The target is a NIPSNAP domain-containing protein from Pseudomonas. Its binding site is mostly helical, with a few residues from a neighboring strand, and mixes hydrophobic side chains with polar and charged ones.

Target sequence: MITCHVRYVIDPYQLTEFEAYAKAWLDIVERLGGTHHGYFLPSEGASNIAYCLFSFPSLADYESYRHIALTDPQSTALVESLVQKKFIVSYERSFLRPLLP

The binder is a 124-residue nanobody with three variable loops, CDR1 to CDR3.

Starting sequence: EVQLVESGGGVVQPGGSLRLSCAASGFPSNDYVMYWYRQAAGIERELIASILDPGFINYVDSVKGRFTISRDNSENTMYLQMNSLRAEDTGLYYCAALTVREVGGQIYYLSLYWGQGTLVTVSS

Folding the sequences together gives this model.
């Protein structure tokens, strides 16, 4: 089991756009074989930082997912909207070993 | 400088075939996804096919079985073989490419590049 942690630098004036994008990815990751642990949006503190966590059985499964997502029509439409509107400025990706109950 | 140049559009009768090409240049590697979009008059652009490599291809239902996307990385060219063309396939066909730029080993930026389009007309 491997967990992907994503730290997003977002445009604080486009939080609504980021939320819609994030809600769609909750479903897409699950459809493509992952387990999504949720998005974590600004509340107190920095207004422009958000996180998500999702897991796959292995890095090989994650790599396959990434390639499928790049050609998936639903995810392509989301990425097109993102590149057009730029509500995500940049992102960092890390792979973590989960320690769960 | 990244450039995408489409060719192969034209006028064809219903049931006919056309082969579109998209020549890509200025990319630092072959690690980018390529797409075909089409735009009929008065309608927003729609994705019709996508390719990363031969193992990762997708089509929308309206073209499945009739269109075949392919990619030749040695020529930096993507193709769309369009068979059994219908009047509803008439439109401007765009090539697109999505890249990820990495800065500082961990920071990622997305870029989507567009060609200028090639016109396909299916009419009697």

Numbering runs sequentially along each chain, without an antibody scheme. All structures and effects on binding are computed by a model, not measured. Each mutant is made from and compared with the template, the best design so far, and its mutations carry forward only if it ranks higher.

The first mutation, Leu110→Val, shortens a CDR3 residue that only grazes the target's Val79, Leu82, Val83 and Tyr91. The complex is predicted to form about as readily, so the template stays. Valine settles against Val83 while binder Tyr109 and Trp114 each lose a contact, and these changes may cancel.

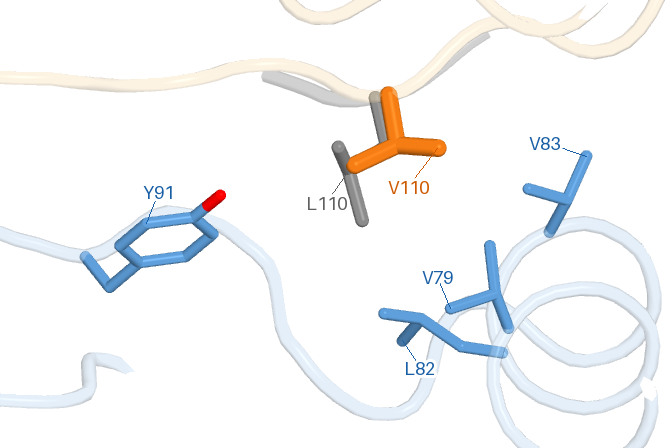
Leu110→Val, with the old side chain gray, the new one orange, and target Val79, Leu82, Val83 and Tyr91 blue. Each close-up shows one of several predicted models, with close polar atoms joined by dashes; some don't hold up in repeat predictions, and the text doesn't count them.

Phe56→Tyr/Tyr108→Ala changes a CDR2 ring lying on target His67 and Ile68, and a CDR3 residue that meets target Tyr91 through packing and a backbone hydrogen bond. This mutant is expected to bind more tightly and becomes the template. Tyr56 keeps the same partners, Ala108 has no stable contact, and binder Gln106 reaches target Glu92. Neither mutation can be credited separately.

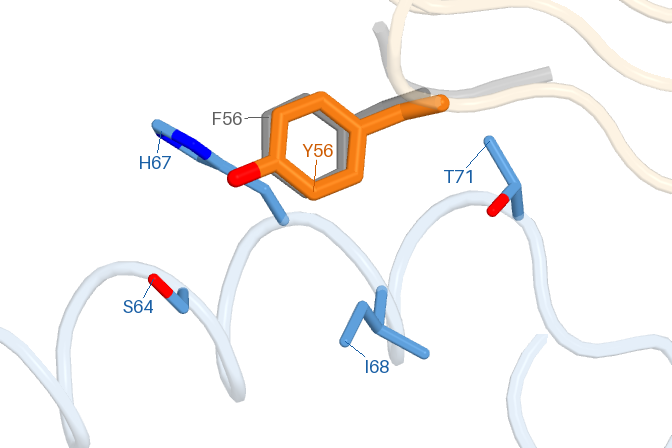
Phe56→Tyr beside target Ser64, His67, Ile68 and Thr71.

Val33→Ile enlarges a CDR1 side chain resting on target Leu70. Predicted affinity falls. Isoleucine still touches Leu70, so the contacts offer no explanation, though the extra carbon may fit awkwardly.

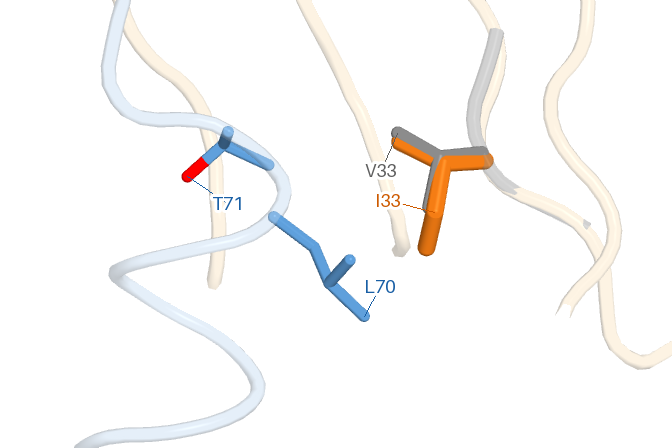
Val33→Ile beside target Leu70 and Thr71.

Leu112→Phe puts a ring in CDR3 where leucine leans on target Glu80. The result is a predicted gain in affinity, and the mutation is kept. Phenylalanine spans target Thr76, Glu80 and Val83, on successive helical turns, so its broader surface probably covers this face better.

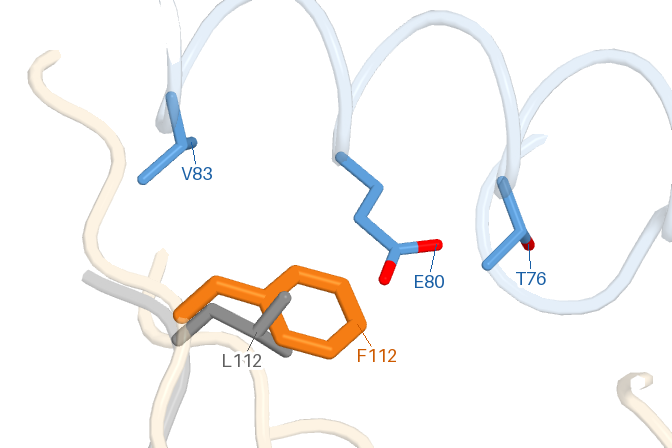
Leu112→Phe with target Thr76, Glu80 and Val83.

Val100→Ile extends a CDR3 residue that brushes target Arg66 and Leu70. According to the prediction, the mutant binds better than the template, which it replaces. Isoleucine makes only glancing contact with target Arg66 and Tyr91, leaving the gain unexplained.

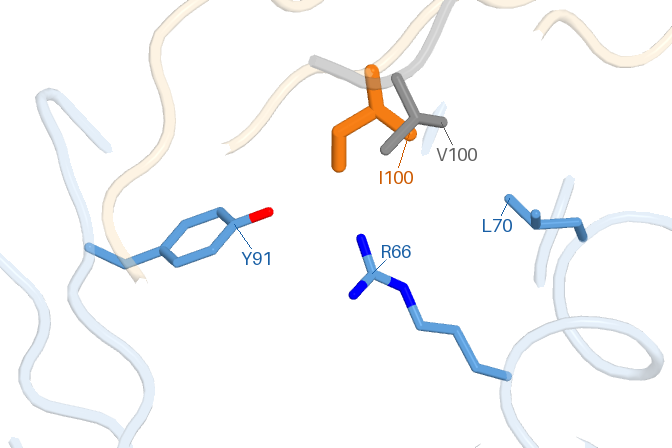
Val100→Ile with target Arg66, Leu70 and Tyr91.

In CDR1, Tyr35 hydrogen-bonds to the backbone of target Leu70 and lies against Thr76. Tyr35→Gln/Phe112→Leu replaces both it and the ring covering target Thr76, Glu80 and Val83. Modelled association seems to deteriorate sharply, and no reliable pose emerges. Returning to Leu112 undoes an earlier gain and losing Tyr35 may add to the cost, but their shares are unknown.

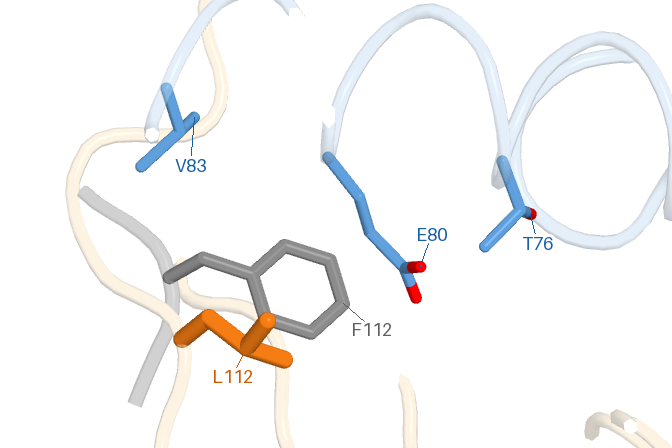
Phe112→Leu with target Thr76, Glu80 and Val83.

Tyr35→Leu changes only that tyrosine, the partner of target Leu70 and Thr76. The complex is predicted to form far less readily. Leucine's side chain cannot make the hydrogen bond and scarcely reaches Thr76, suggesting that hydrophobicity cannot substitute for tyrosine's length and hydroxyl.

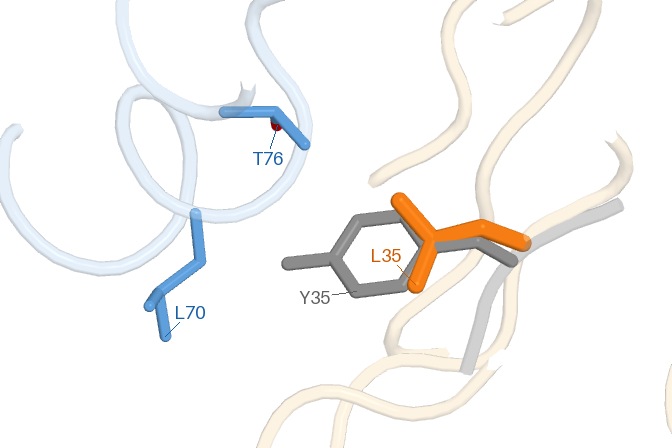
Tyr35→Leu near target Leu70 and Thr76.

Val33→Asn puts an amide where valine meets target Leu70. Following this mutation, the nanobody is expected to bind much less tightly. Asparagine only skims target Leu70 and Thr71, and binder Asn58 leaves target Pro73. Together with the isoleucine result, this suggests that position 33 needs to be both nonpolar and compact.

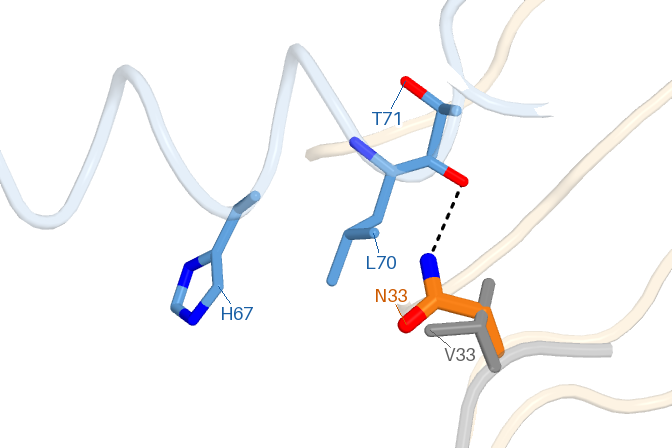
Val33→Asn near target His67, Leu70 and Thr71.

Ser50, in CDR2, sits against target Thr71 and hydrogen-bonds to its backbone. Tyr35→Arg/Ser50→Met replaces it along with the tyrosine bonded to target Leu70. Computed affinity falls steeply, and the model cannot place the binder with confidence. Long, flexible side chains probably suit this close approach to the backbone poorly, though either mutation could be responsible.

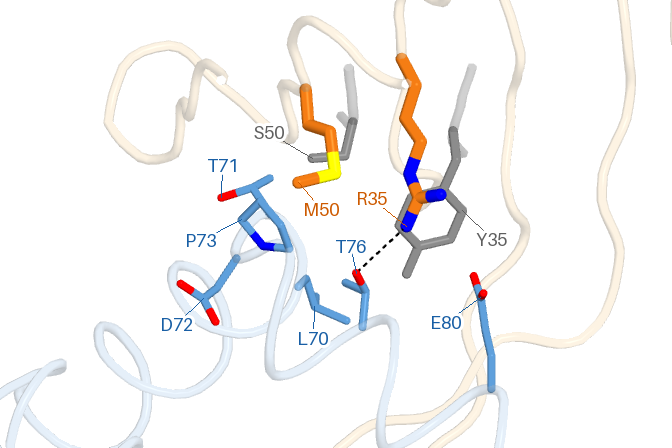
Tyr35→Arg/Ser50→Met with target residues including Leu70, Thr71 and Thr76.

Leu98→Ile swaps a CDR3 residue touching target Val79 for its isomer. The mutant shows a large predicted loss of affinity. Isoleucine keeps Val79 and even adds target Leu70, so the contacts do not account for it. Branching closer to the backbone may strain the base of the loop.

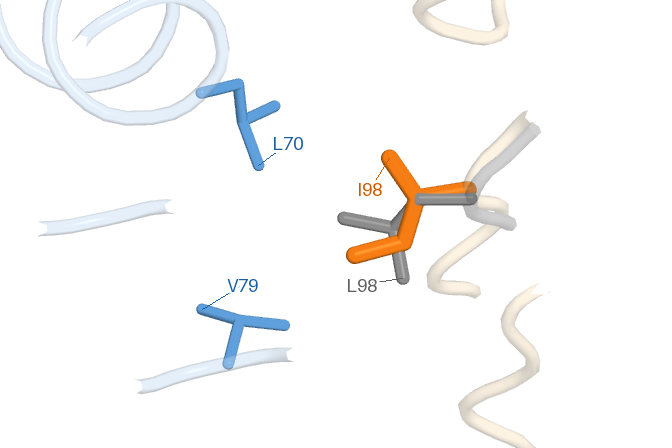
Leu98→Ile beside target Leu70 and Val79.

Asn58→Arg/Gly105→Ala alters a CDR2 residue lying on target Thr71 and Pro73, and a CDR3 glycine that shares a backbone hydrogen bond with target Arg93. In the model, association seems to weaken. Arg58 retains only Thr71 and Ala105 has no lasting contact. Binder Glu102 loses its hydrogen bond to target Tyr91, while Ile100 gains target Leu70. Poorer CDR2 packing or a shifted CDR3 could each contribute.

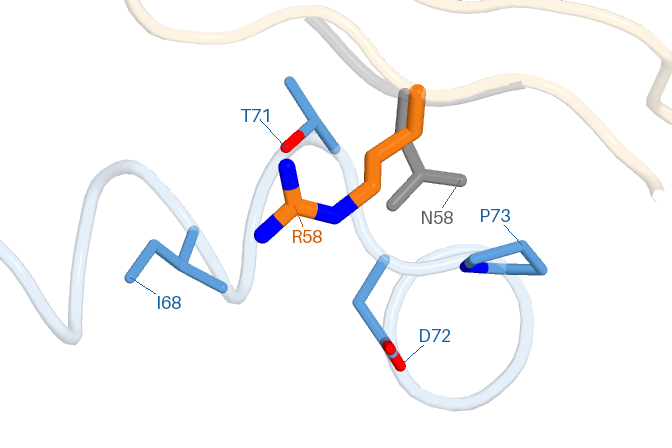
Asn58→Arg with target Ile68, Thr71, Asp72 and Pro73.

Ala108→Tyr restores the starting residue where alanine has no stable partner. The prediction has this mutant binding better, and it becomes the template. Tyr108 makes no steady contact either, but the contacts around it change. Binder Leu52 and Ile100 now meet target Leu70, and Ile107 gains a backbone hydrogen bond to target Arg66, while binder Glu102 and Gly105 give up their links to the target strand at Tyr91 and Arg93. The tyrosine may therefore act indirectly, by reshaping CDR3.

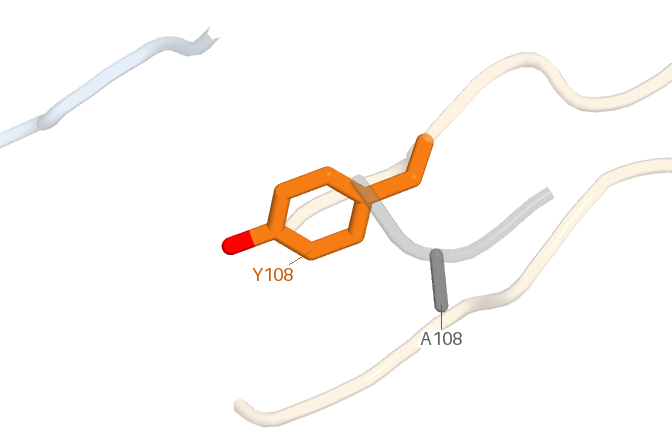
Ala108→Tyr, with the old binder laid onto the new pose and no target residue near enough to draw.

Ser50→Asn enlarges the serine bonded to the backbone of target Thr71. The complex is expected to form much less readily. Asparagine preserves that bond, but binder Tyr35 loses its own to target Leu70, and Phe112 loses target Thr76. The added bulk seems to displace neighboring contacts.

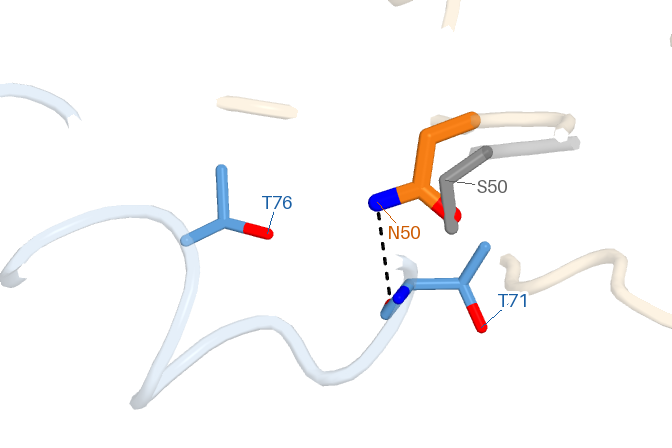
Ser50→Asn beside target Thr71 and Thr76.

Tyr56→Glu replaces the ring on target His67 and Ile68 with an acid. The nanobody is then predicted to bind far less tightly. Glutamate keeps both partners and hydrogen-bonds to target Thr71, and contacts appear elsewhere with target Glu80 and Val83. However, binder Ile100 and Ile107 let go of target Leu70 and Arg66, respectively. Those contacts and the aromatic surface may be worth more than the additions.

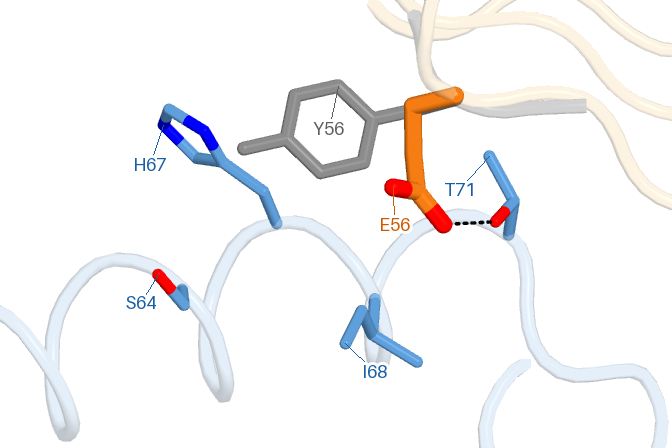
Tyr56→Glu with target Ser64, His67, Ile68 and Thr71.

Ser50→Trp places the largest side chain where serine meets target Thr71. Predicted affinity drops sharply. No dependable pose is found, plausibly because the indole has no room so near the target's backbone.

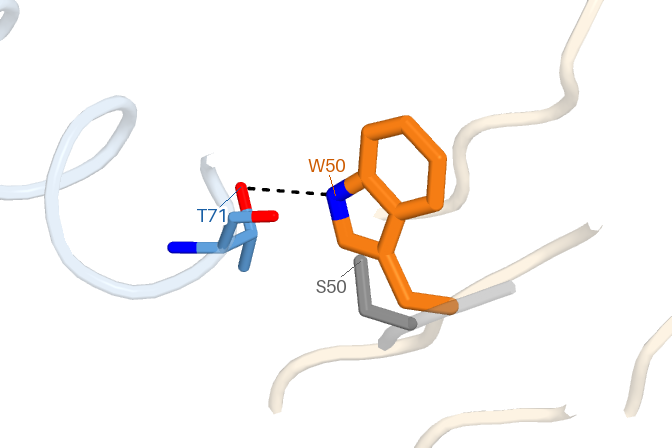
Ser50→Trp beside target Thr71.

Ser50→Pro/Phe112→Asn changes the serine at target Thr71 and the ring now lying on target Thr76 and Glu80. The computed loss of affinity is large, and the pose is uncertain. Proline lacks serine's hydroxyl and asparagine lacks a broad nonpolar face, so either could be the cause.

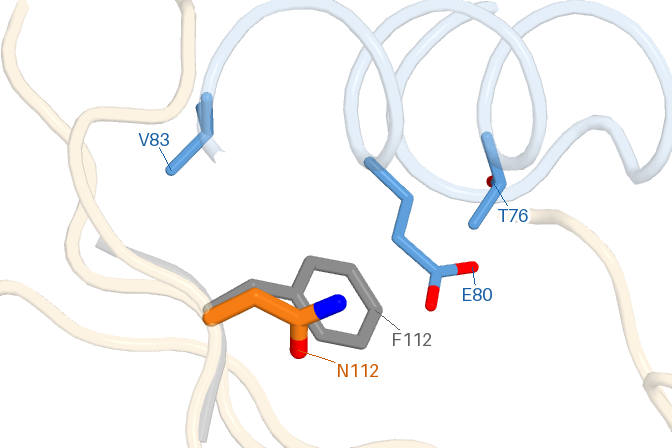
Phe112→Asn, with the mutant laid onto the earlier design's pose, near target Thr76, Glu80 and Val83.

Phe112→Asp changes only the ring on target Thr76 and Glu80. Predicted association seems to worsen greatly, again without a trustworthy pose. Aspartate probably sacrifices packing while bringing a negative charge close to that of Glu80.

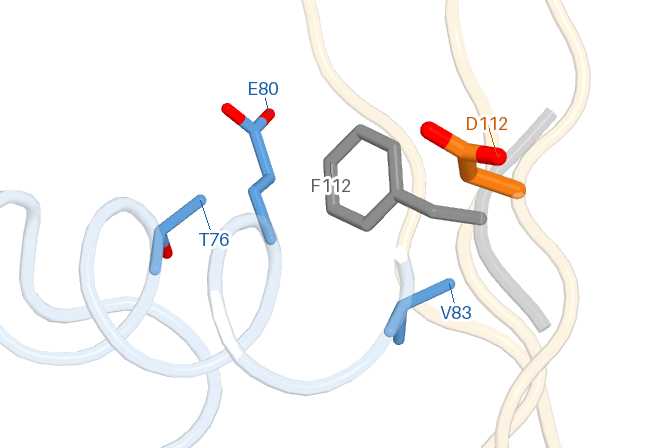
Phe112→Asp near target Thr76, Glu80 and Val83.

Ile51→Ser shrinks a CDR2 residue in only faint contact with target Thr71. According to the prediction, this mutant binds worse than the template. The faint contact persists and explains little, but isoleucine may support the loop that positions its neighbors Ser50 and Leu52.

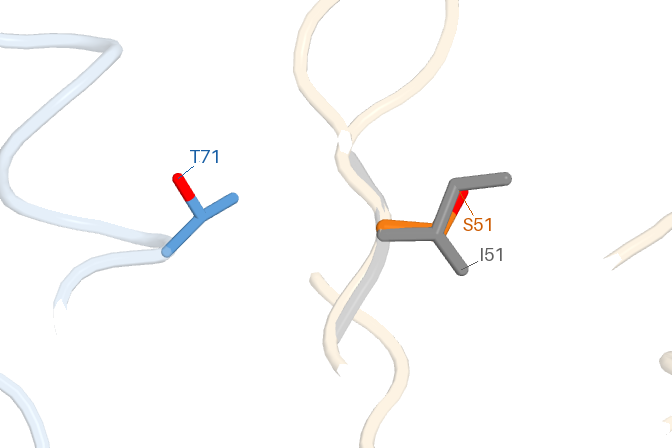
Ile51→Ser near target Thr71.

Glu102→Gln/Gly105→Tyr alters two CDR3 residues. Glu102 hydrogen-bonds to target His67 but sits near the like-charged Glu63, while Gly105 now just brushes target Tyr62. The complex is predicted to form more readily, and both mutations are kept. Gln102 retains the bond to His67, and Tyr105 lies across target Leu59, Tyr62 and Glu63. Relief of repulsion and added packing are both plausible reasons, and this mutant cannot separate them.

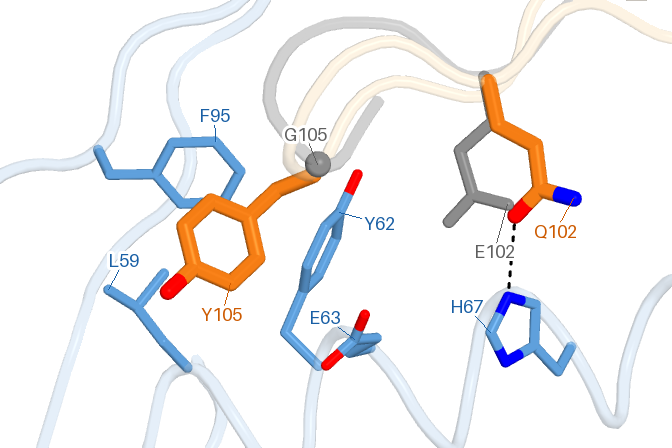
Glu102→Gln/Gly105→Tyr with target Leu59, Tyr62, Glu63, His67 and Phe95.

That mutant is the best design overall, differing from the start by Phe56→Tyr/Val100→Ile/Glu102→Gln/Gly105→Tyr/Leu112→Phe. Its predicted binding is far better than the starting design's, and its interface is modelled with confidence.

Final sequence: EVQLVESGGGVVQPGGSLRLSCAASGFPSNDYVMYWYRQAAGIERELIASILDPGYINYVDSVKGRFTISRDNSENTMYLQMNSLRAEDTGLYYCAALTIRQVGYQIYYLSFYWGQGTLVTVSS

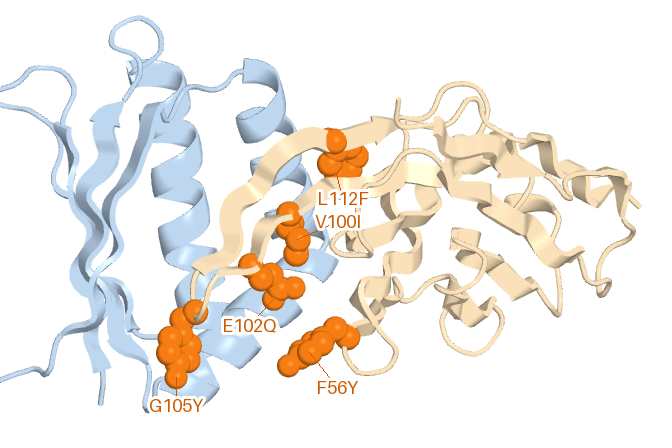
The final complex, with the target pale blue, the binder pale orange, and side chains that differ from the start as orange spheres.

The predictions favor a binder that fits closely around target Leu70 and Thr71. Binder Tyr35 and the small Ser50 hydrogen-bond to the backbone there, and every mutant replacing either fares far worse. Compact, nonpolar Val33 joins Leu52, Ile100, Ile107 and Tyr109 around the side chain of Leu70, while leucine is preferred to isoleucine at binder position 98, against target Val79.

Around this center, the predictions favor aromatic rings at binder position 56, over target His67 and Ile68, and at 112, over target Thr76 and Glu80. They also favor neutral Gln102 together with Tyr105 near target Glu63, and keeping binder Ile51 and Tyr108 despite their modest direct contact. They argue against extra bulk at binder positions 33 and 50, a polar amide at 33, and acids in place of the rings at 56 and 112.